# Fitting a minibinder to the acidic and nonpolar surface of an acyl carrier protein

The site on this acyl carrier protein, from an unclassified Streptomyces, mixes leucine, valine and isoleucine side chains with aspartates and glutamates. Nonpolar groups tend to favor burial, while carboxylates are costly to take out of water, and a binder has to accommodate both on one mostly helical surface.

Target sequence: MDSMRIDTDRATRRALIRDVAVAIFSAEPAAVEAATDFEKDLDVDSLLAVEFVVELESVLGVPLHVDQIPALMAGLDGAYDTVAETAGW

Starting minibinder, 75 residues: NPSSSSSEIISRAVERQLNKLLQELYERVRNGSSLSSIEEVADEIYSLIEEYAEYVSPELRRRVERAIDFLLSRA

Folding the sequences together gives this model.
Amino acid sequence: MDSMRIDTDRATRRALIRDVAVAIFSAEPAAVEAATDFEKDLDVDSLLAVEFVVELESVLGVPLHVDQIPALMAGLDGAYDTVAETAGW
Amino acid sequence: NPSSSSSEIISRAVERQLNKLLQELYERVRNGSSLSSIEEVADEIYSLIEEYAEYVSPELRRRVERAIDFLLSRA
């Protein structure tokens, strides 16, 4: 019961992060899933990177810091791990 | 596109410069630069938007201003 709830929460939160990346970067979901470097793989510039962080804070309710931007750009799993560490998931 | 206009060329150049200045703003905030040093870059961004206002869409201006607000709130 707890294991299934934790797995559901992770999948839901990861999907929210993916959906924000899809919307902000104007990228296909498959491209977001495949990217290991959003800046290089999806041509994310400084404005888009900041907008991504702003929207993540809004959607997830987790305060994020400017120095975390490089880690948040390291693909969907890197972004998830960074948010999870900050939020105490 | 059978032709490109000088307006489109200028608009793209302004957008590239805005992104360059936003990168500088981000780096100064991350590096813990003084508030006055950080505000100097923010002022430069606002000045660029005002000087080239007819080449900066209202949407681009809003997005840039929100990004500056976020970065300054972390300064």

Every structure and outcome here is a computed prediction, and none comes from an assay.

The binder starts with two helices against the target. On helix 1, Asn19 and Gln23 hydrogen-bond to the target's Asp45–Leu47 stretch, Leu22 rests on target Leu47, and Tyr26, Val29 and Arg30 lie near target Val66, Asp67 and Ile69. On helix 3, Ala67, Phe70 and Leu71 cover a patch of target valines, while Arg63 and Arg74 form salt bridges with target Glu51 and Glu57. Each round alters the working design, the best binder so far, and is judged against it.

## The helix 1 edge and the face of helix 3

Round 1 makes Gln23→Ala, which is predicted to be tolerated, with binding about unchanged. The hydrogen bond to target Ser46 disappears, and binder Val64 picks up contact with target Leu47. That hydrogen bond seems dispensable, but without a gain the working design keeps Gln23.

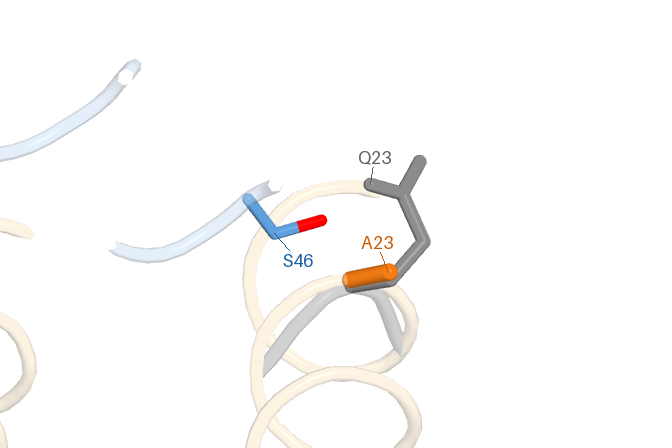
Gln23→Ala beside target Ser46, with the old side chain in gray, the new one in orange and the target in blue. Throughout, dashed lines are the polar contacts of just the one model drawn; only those that persist from model to model count as bonds in the text.

Round 2 combines Arg66→Tyr with Leu71→Arg, and predicted binding is far weaker. Binder Arg66 only grazes target Val54, whereas Leu71 sits against target Val50 and Val66. The variant cannot be placed reliably, so its contacts are unknown. A charge among those valines is a plausible cause, though the substitutions are not separated.

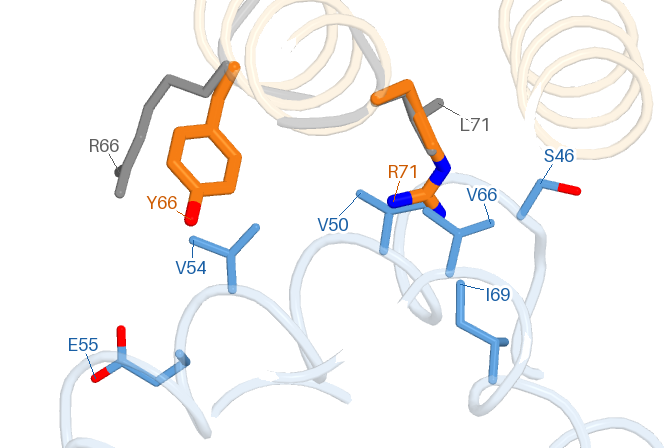
Leu71→Arg and Arg66→Tyr, overlaid on the earlier pose near target Val50, Val54 and Val66.

In round 3, Arg66→Lys, Ala67→Tyr and Phe70→Arg bring a large predicted loss. In the working design, Ala67 meets target Val50, and Phe70 spans target Val50, Val53 and Val54. No dependable arrangement emerges for the variant. Tyrosine may crowd the space of a methyl group, and arginine may be a poor cover for valines.

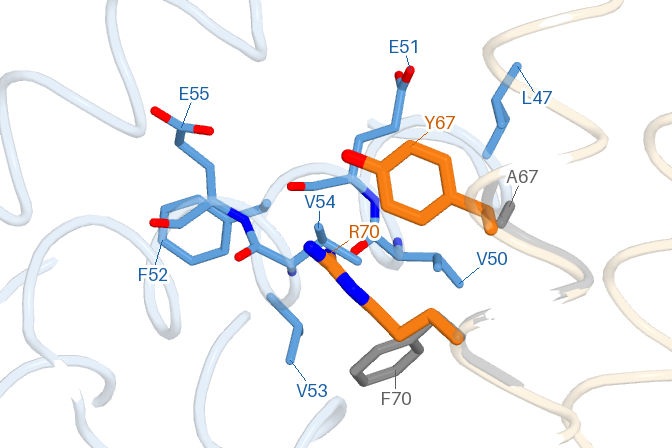
Phe70→Arg and Ala67→Tyr, overlaid on the earlier pose near target Val50, Val53 and Val54.

With Arg63→His and Ala67→Val, the round 4 variant is expected to be a weaker binder. Histidine trades the salt bridge to target Glu51 for a hydrogen bond and leaves target Leu47, while the new valine only brushes target Val50 and Val54. The binder shifts, and its Asn19 loses hydrogen bonds to target Asp45 and the Leu47 backbone. Either the lost charge pair or the branched valine could be responsible.

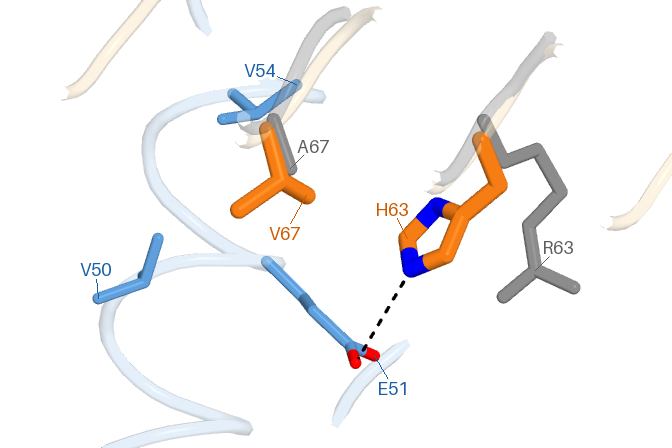
Arg63→His and Ala67→Val near target Val50, Glu51 and Val54, with the old binder overlaid on the new pose.

## The end of helix 3 and the neighboring valines

Round 5, Arg74→Lys, is predicted to be advantageous. Lysine does what arginine does here: it pairs with target Glu57, hydrogen-bonds to the backbone of target Leu64 and lies against target Val66. The contacts therefore do not explain the gain, although the shorter side chain may fit more comfortably. Lys74 enters the working design.

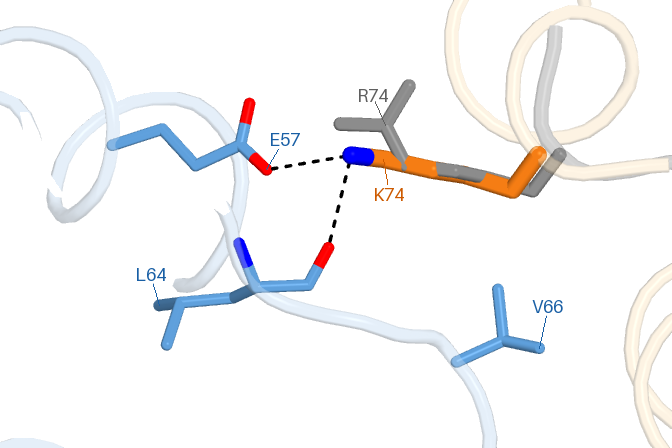
Arg74→Lys with target Glu57, Leu64 and Val66.

Lys74→Ala follows in round 6, and predicted binding falls sharply. Alanine touches target His65 and Val66 but offers neither the salt bridge nor the hydrogen bond to the target backbone. On helix 1, binder Asn19 also loses its bonds to the backbone of target Ser46 and Leu47. Nonpolar contact from so small a residue appears unable to replace lysine's polar links.

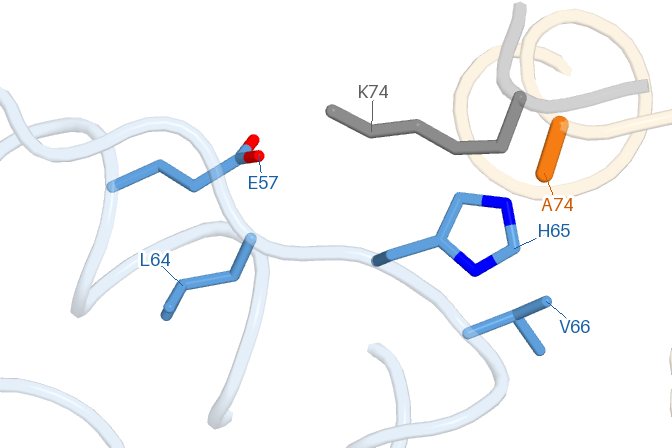
Lys74→Ala with target Glu57, Leu64, His65 and Val66.

Round 7 pairs Ala67→Lys with Phe70→Leu and is predicted to be severely damaging. The binder gives up a methyl group on target Val50 and a ring that reaches from the target valines to Glu57. The variant's position is too uncertain to read. A long charged residue in a tight nonpolar spot and a smaller covering side chain could both contribute.

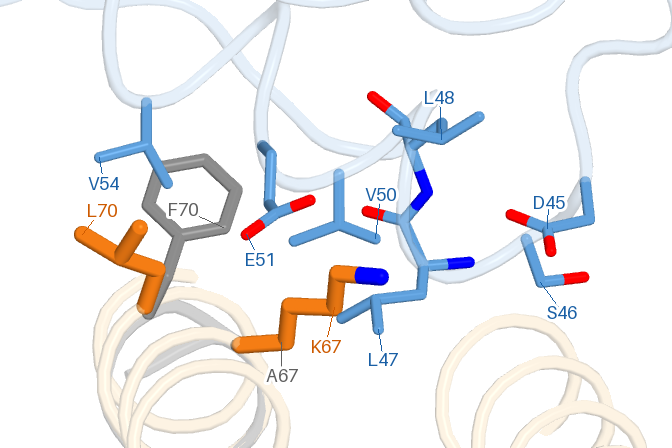
Phe70→Leu and Ala67→Lys, overlaid on the earlier pose near target Leu47, Val50, Glu51 and Val54.

## Along helix 1

Round 8 introduces Asn1→Ser, Val29→Ile and Ile68→Val, for a predicted gain. Binder positions 1 and 68 have no lasting contact with the target before or after. Ile29 does not hold the contact that Val29 makes with target Val66 in this model, and binder Gln23 loses its bond to target Ser46. These changes do not account for the gain, and no single substitution can be credited. All three are carried forward.

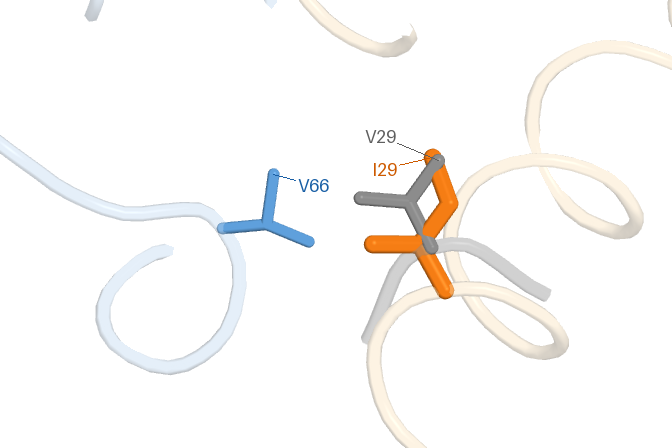
Val29→Ile beside target Val66.

In round 9, Asn19→Gln and Leu22→Ser give what is expected to be a much weaker binder. Glutamine still hydrogen-bonds to target Asp45 and touches Leu47, but lacks asparagine's bonds to the backbone of target Ser46 and Leu47. Serine scarcely reaches target Leu47, where leucine makes steady contact. The loss may reflect a polar side chain that is too long, reduced nonpolar cover, or both.

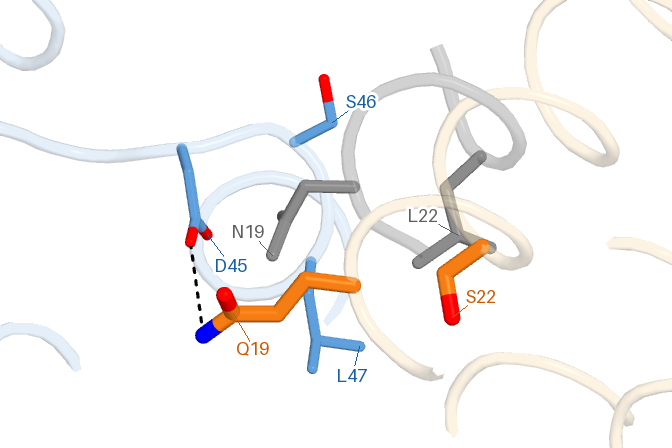
Asn19→Gln and Leu22→Ser with target Asp45, Ser46 and Leu47.

Round 10 makes Leu22→Phe and Leu60→Glu, with a large predicted loss. Phenylalanine stays on target Leu47, but glutamate gives up the light touch of binder Leu60 there. Binder Arg63 and Val64 also come away from that leucine, and Arg30 leaves target Asp67. The bulkier ring or the new charge may disturb the cluster around target Leu47.

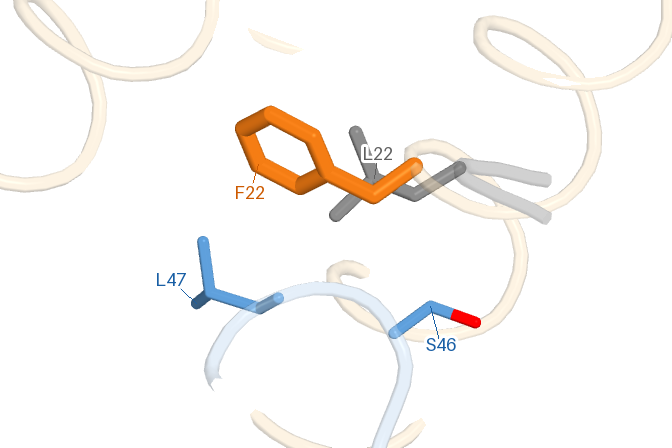
Leu22→Phe beside target Ser46 and Leu47.

## Around target Glu57 and Val66

Round 11 brings Phe70→Tyr, Leu71→Tyr and Lys74→Gln, and predicted binding is weaker. Both tyrosines lie on target valines, and Tyr70 hydrogen-bonds to target Glu57 and the Leu64 backbone. Gln74 bonds to the backbone of target Val66, but the salt bridge is gone. The added contacts may fail to repay that loss, or the tyrosines may carry costs of their own.

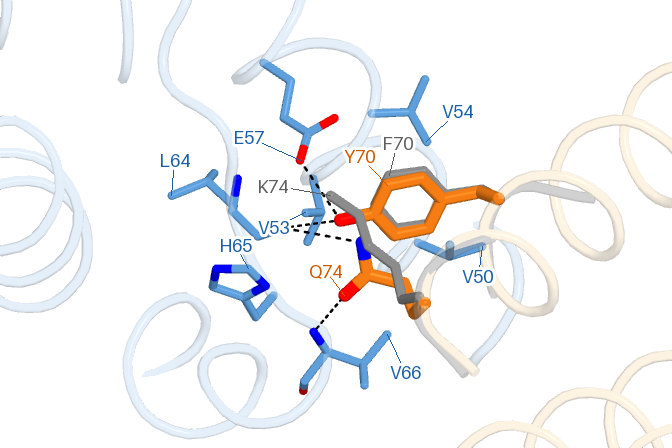
Phe70→Tyr and Lys74→Gln with target Val50, Val53, Val54, Glu57, Leu64 and Val66.

Arg30→Met, in round 12, leaves predicted binding about level. Arginine rests against target Asp67 without a salt bridge, and methionine keeps that contact while extending to target Val66 and Pro70. A positive charge seems unnecessary here. The working design retains Arg30.

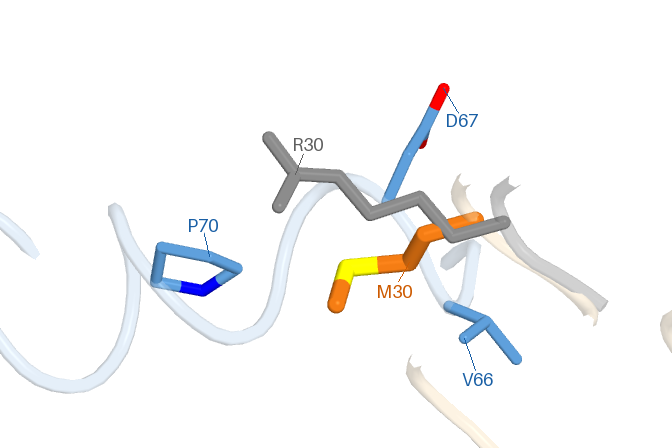
Arg30→Met with target Val66, Asp67 and Pro70.

Round 13 makes Phe70→Thr alone, which is predicted to be highly damaging. Threonine touches target Val50 and Val54 but misses Val53 and Glu57, which the ring reaches, and binder Val64 loses target Leu47. This single substitution suggests that the valine patch needs the broad nonpolar surface of a large side chain.

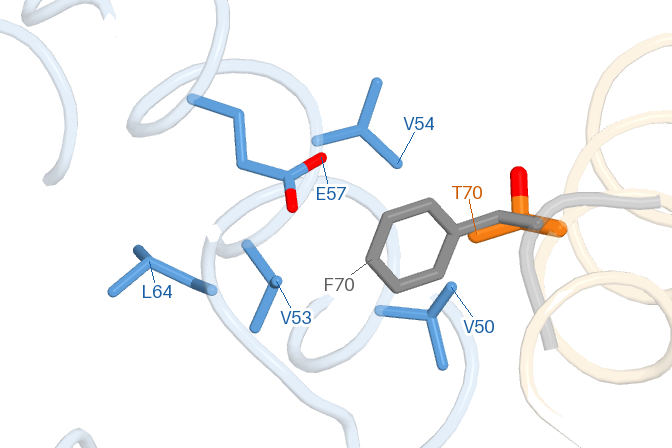
Phe70→Thr with target Val50, Val53, Val54 and Glu57.

With Lys74→Met in round 14, the design is expected to be a weaker binder. Methionine lies against target His65 and Val66 but forms no polar link to target Glu57 or Leu64, and binder Phe70 loses contact with that glutamate. Because methionine is close to lysine in size, the result points to the value of the charged tip.

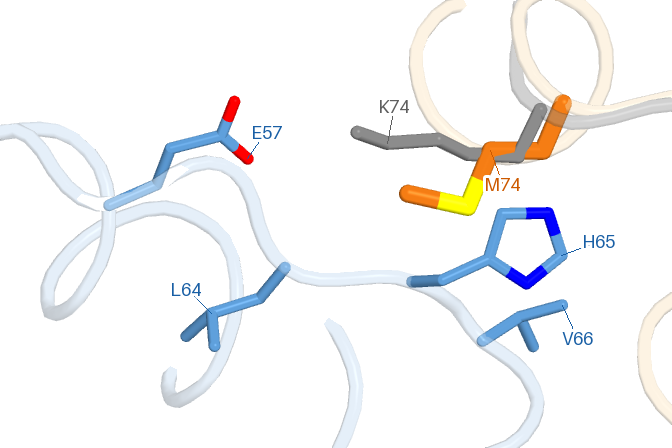
Lys74→Met with target Glu57, Leu64, His65 and Val66.

## Helix 3 along the target's Leu47–Glu57 stretch

Round 15 combines Tyr52→Glu with Val64→Phe, and predicted binding is stronger. Binder position 52, on helix 2, has no persistent target contact in either form. Phe64 meets target Leu47 as valine does, while binder Leu22 gains contact with target Ser46 and Arg30 with target Pro70. The larger ring may enclose target Leu47 more fully, though an indirect effect of Glu52 is not excluded. Both substitutions join the working design.

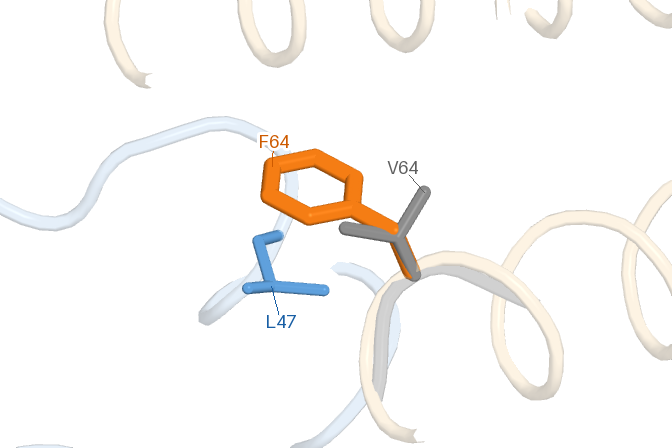
Val64→Phe beside target Leu47.

In round 16, Ala67→Asp, Phe70→Leu and Leu71→Ile produce a steep predicted loss. Binder Ala67 and Leu71 both sit on target Val50 beforehand, with Phe70 on the neighboring valines. The variant yields no trustworthy complex. Aspartate is a reasonable suspect, since it would put a carboxylate against a valine and near target Glu51, but its effect is not isolated.

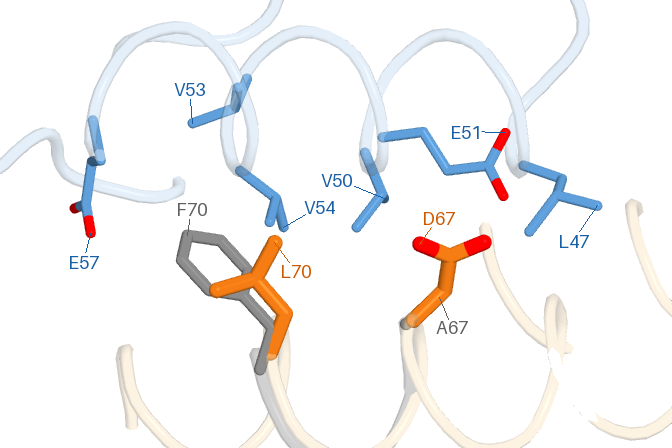
Phe70→Leu and Ala67→Asp, overlaid on the earlier pose near target Val50, Glu51, Val53 and Val54.

Round 17 makes Glu15→Asp, Arg63→Lys and Lys74→Glu, and predicted binding is much weaker. Binder position 15 remains a negative charge close to target Asp45. Lys63 touches target Leu47 and Glu51 without arginine's salt bridge. Glu74 hydrogen-bonds to target His65 but loses the links to target Glu57 and Leu64. Losing both charge pairs while adding an acid to an acidic site is a likely explanation.

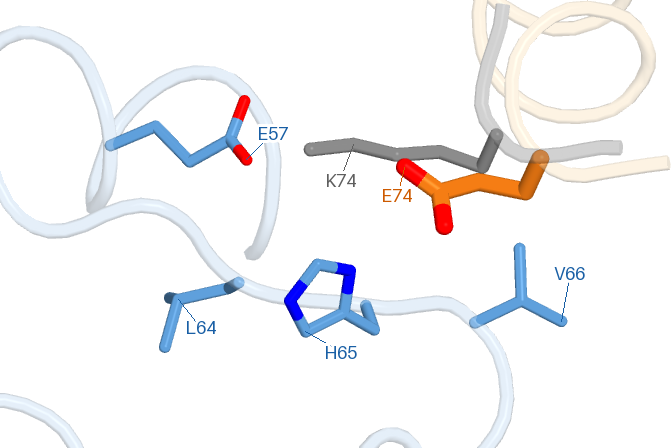
Lys74→Glu with target Glu57, Leu64, His65 and Val66.

Round 18 applies Arg63→His by itself, and it is predicted to be damaging. Histidine maintains contact with target Leu47 and Glu51, but a hydrogen bond replaces the salt bridge. A shorter, mostly neutral side chain appears to be a poorer partner for the glutamate, which may also explain part of round 4. Arg63 stays.

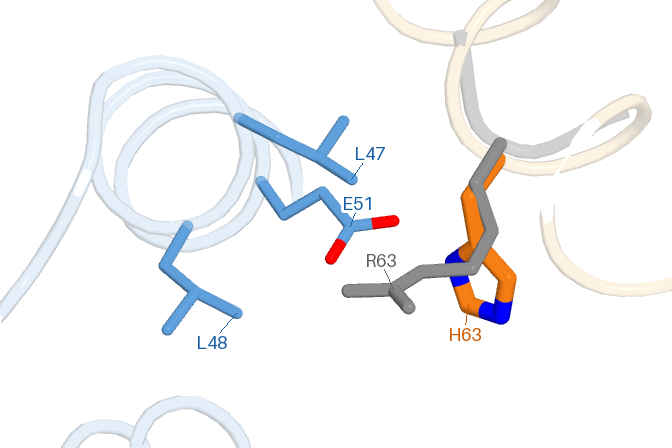
Arg63→His with target Leu47, Leu48 and Glu51.

## The whole interface

The best design overall is the one from round 15, which is expected to be a far stronger binder than the start and has a confidently modelled interface. It carries Asn1→Ser, Val29→Ile, Tyr52→Glu, Val64→Phe, Ile68→Val and Arg74→Lys.

Final sequence: SPSSSSSEIISRAVERQLNKLLQELYERIRNGSSLSSIEEVADEIYSLIEEEAEYVSPELRRRFERAVDFLLSKA

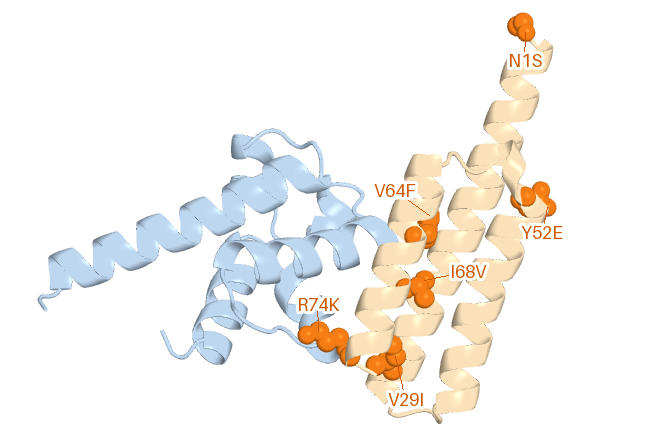
The final complex, with the target in pale blue, the binder in pale orange and the side chains that differ from the start as orange spheres.

The predictions favor a nonpolar face on helix 3 with a positive charge at each end. The clearest evidence, from single substitutions, supports a large ring at binder position 70 over target Val53 and Val54, arginine at 63 for target Glu51, and lysine at 74 for target Glu57 and the Leu64 backbone.

Combined substitutions give more tentative support to a small residue at binder position 67 and leucine at 71, both on target Val50. They also favor binder Leu22 and Phe64 around target Leu47, with Asn19 bonding to target Asp45 and the adjacent backbone. Binder positions 23 and 30 look more forgiving, accepting alanine and methionine respectively.

The changes to avoid, by these predictions, are charges aimed at the valine patch, bulk at binder position 67, a small side chain at 70, and anything that breaks either salt bridge or loosens the packing around target Leu47.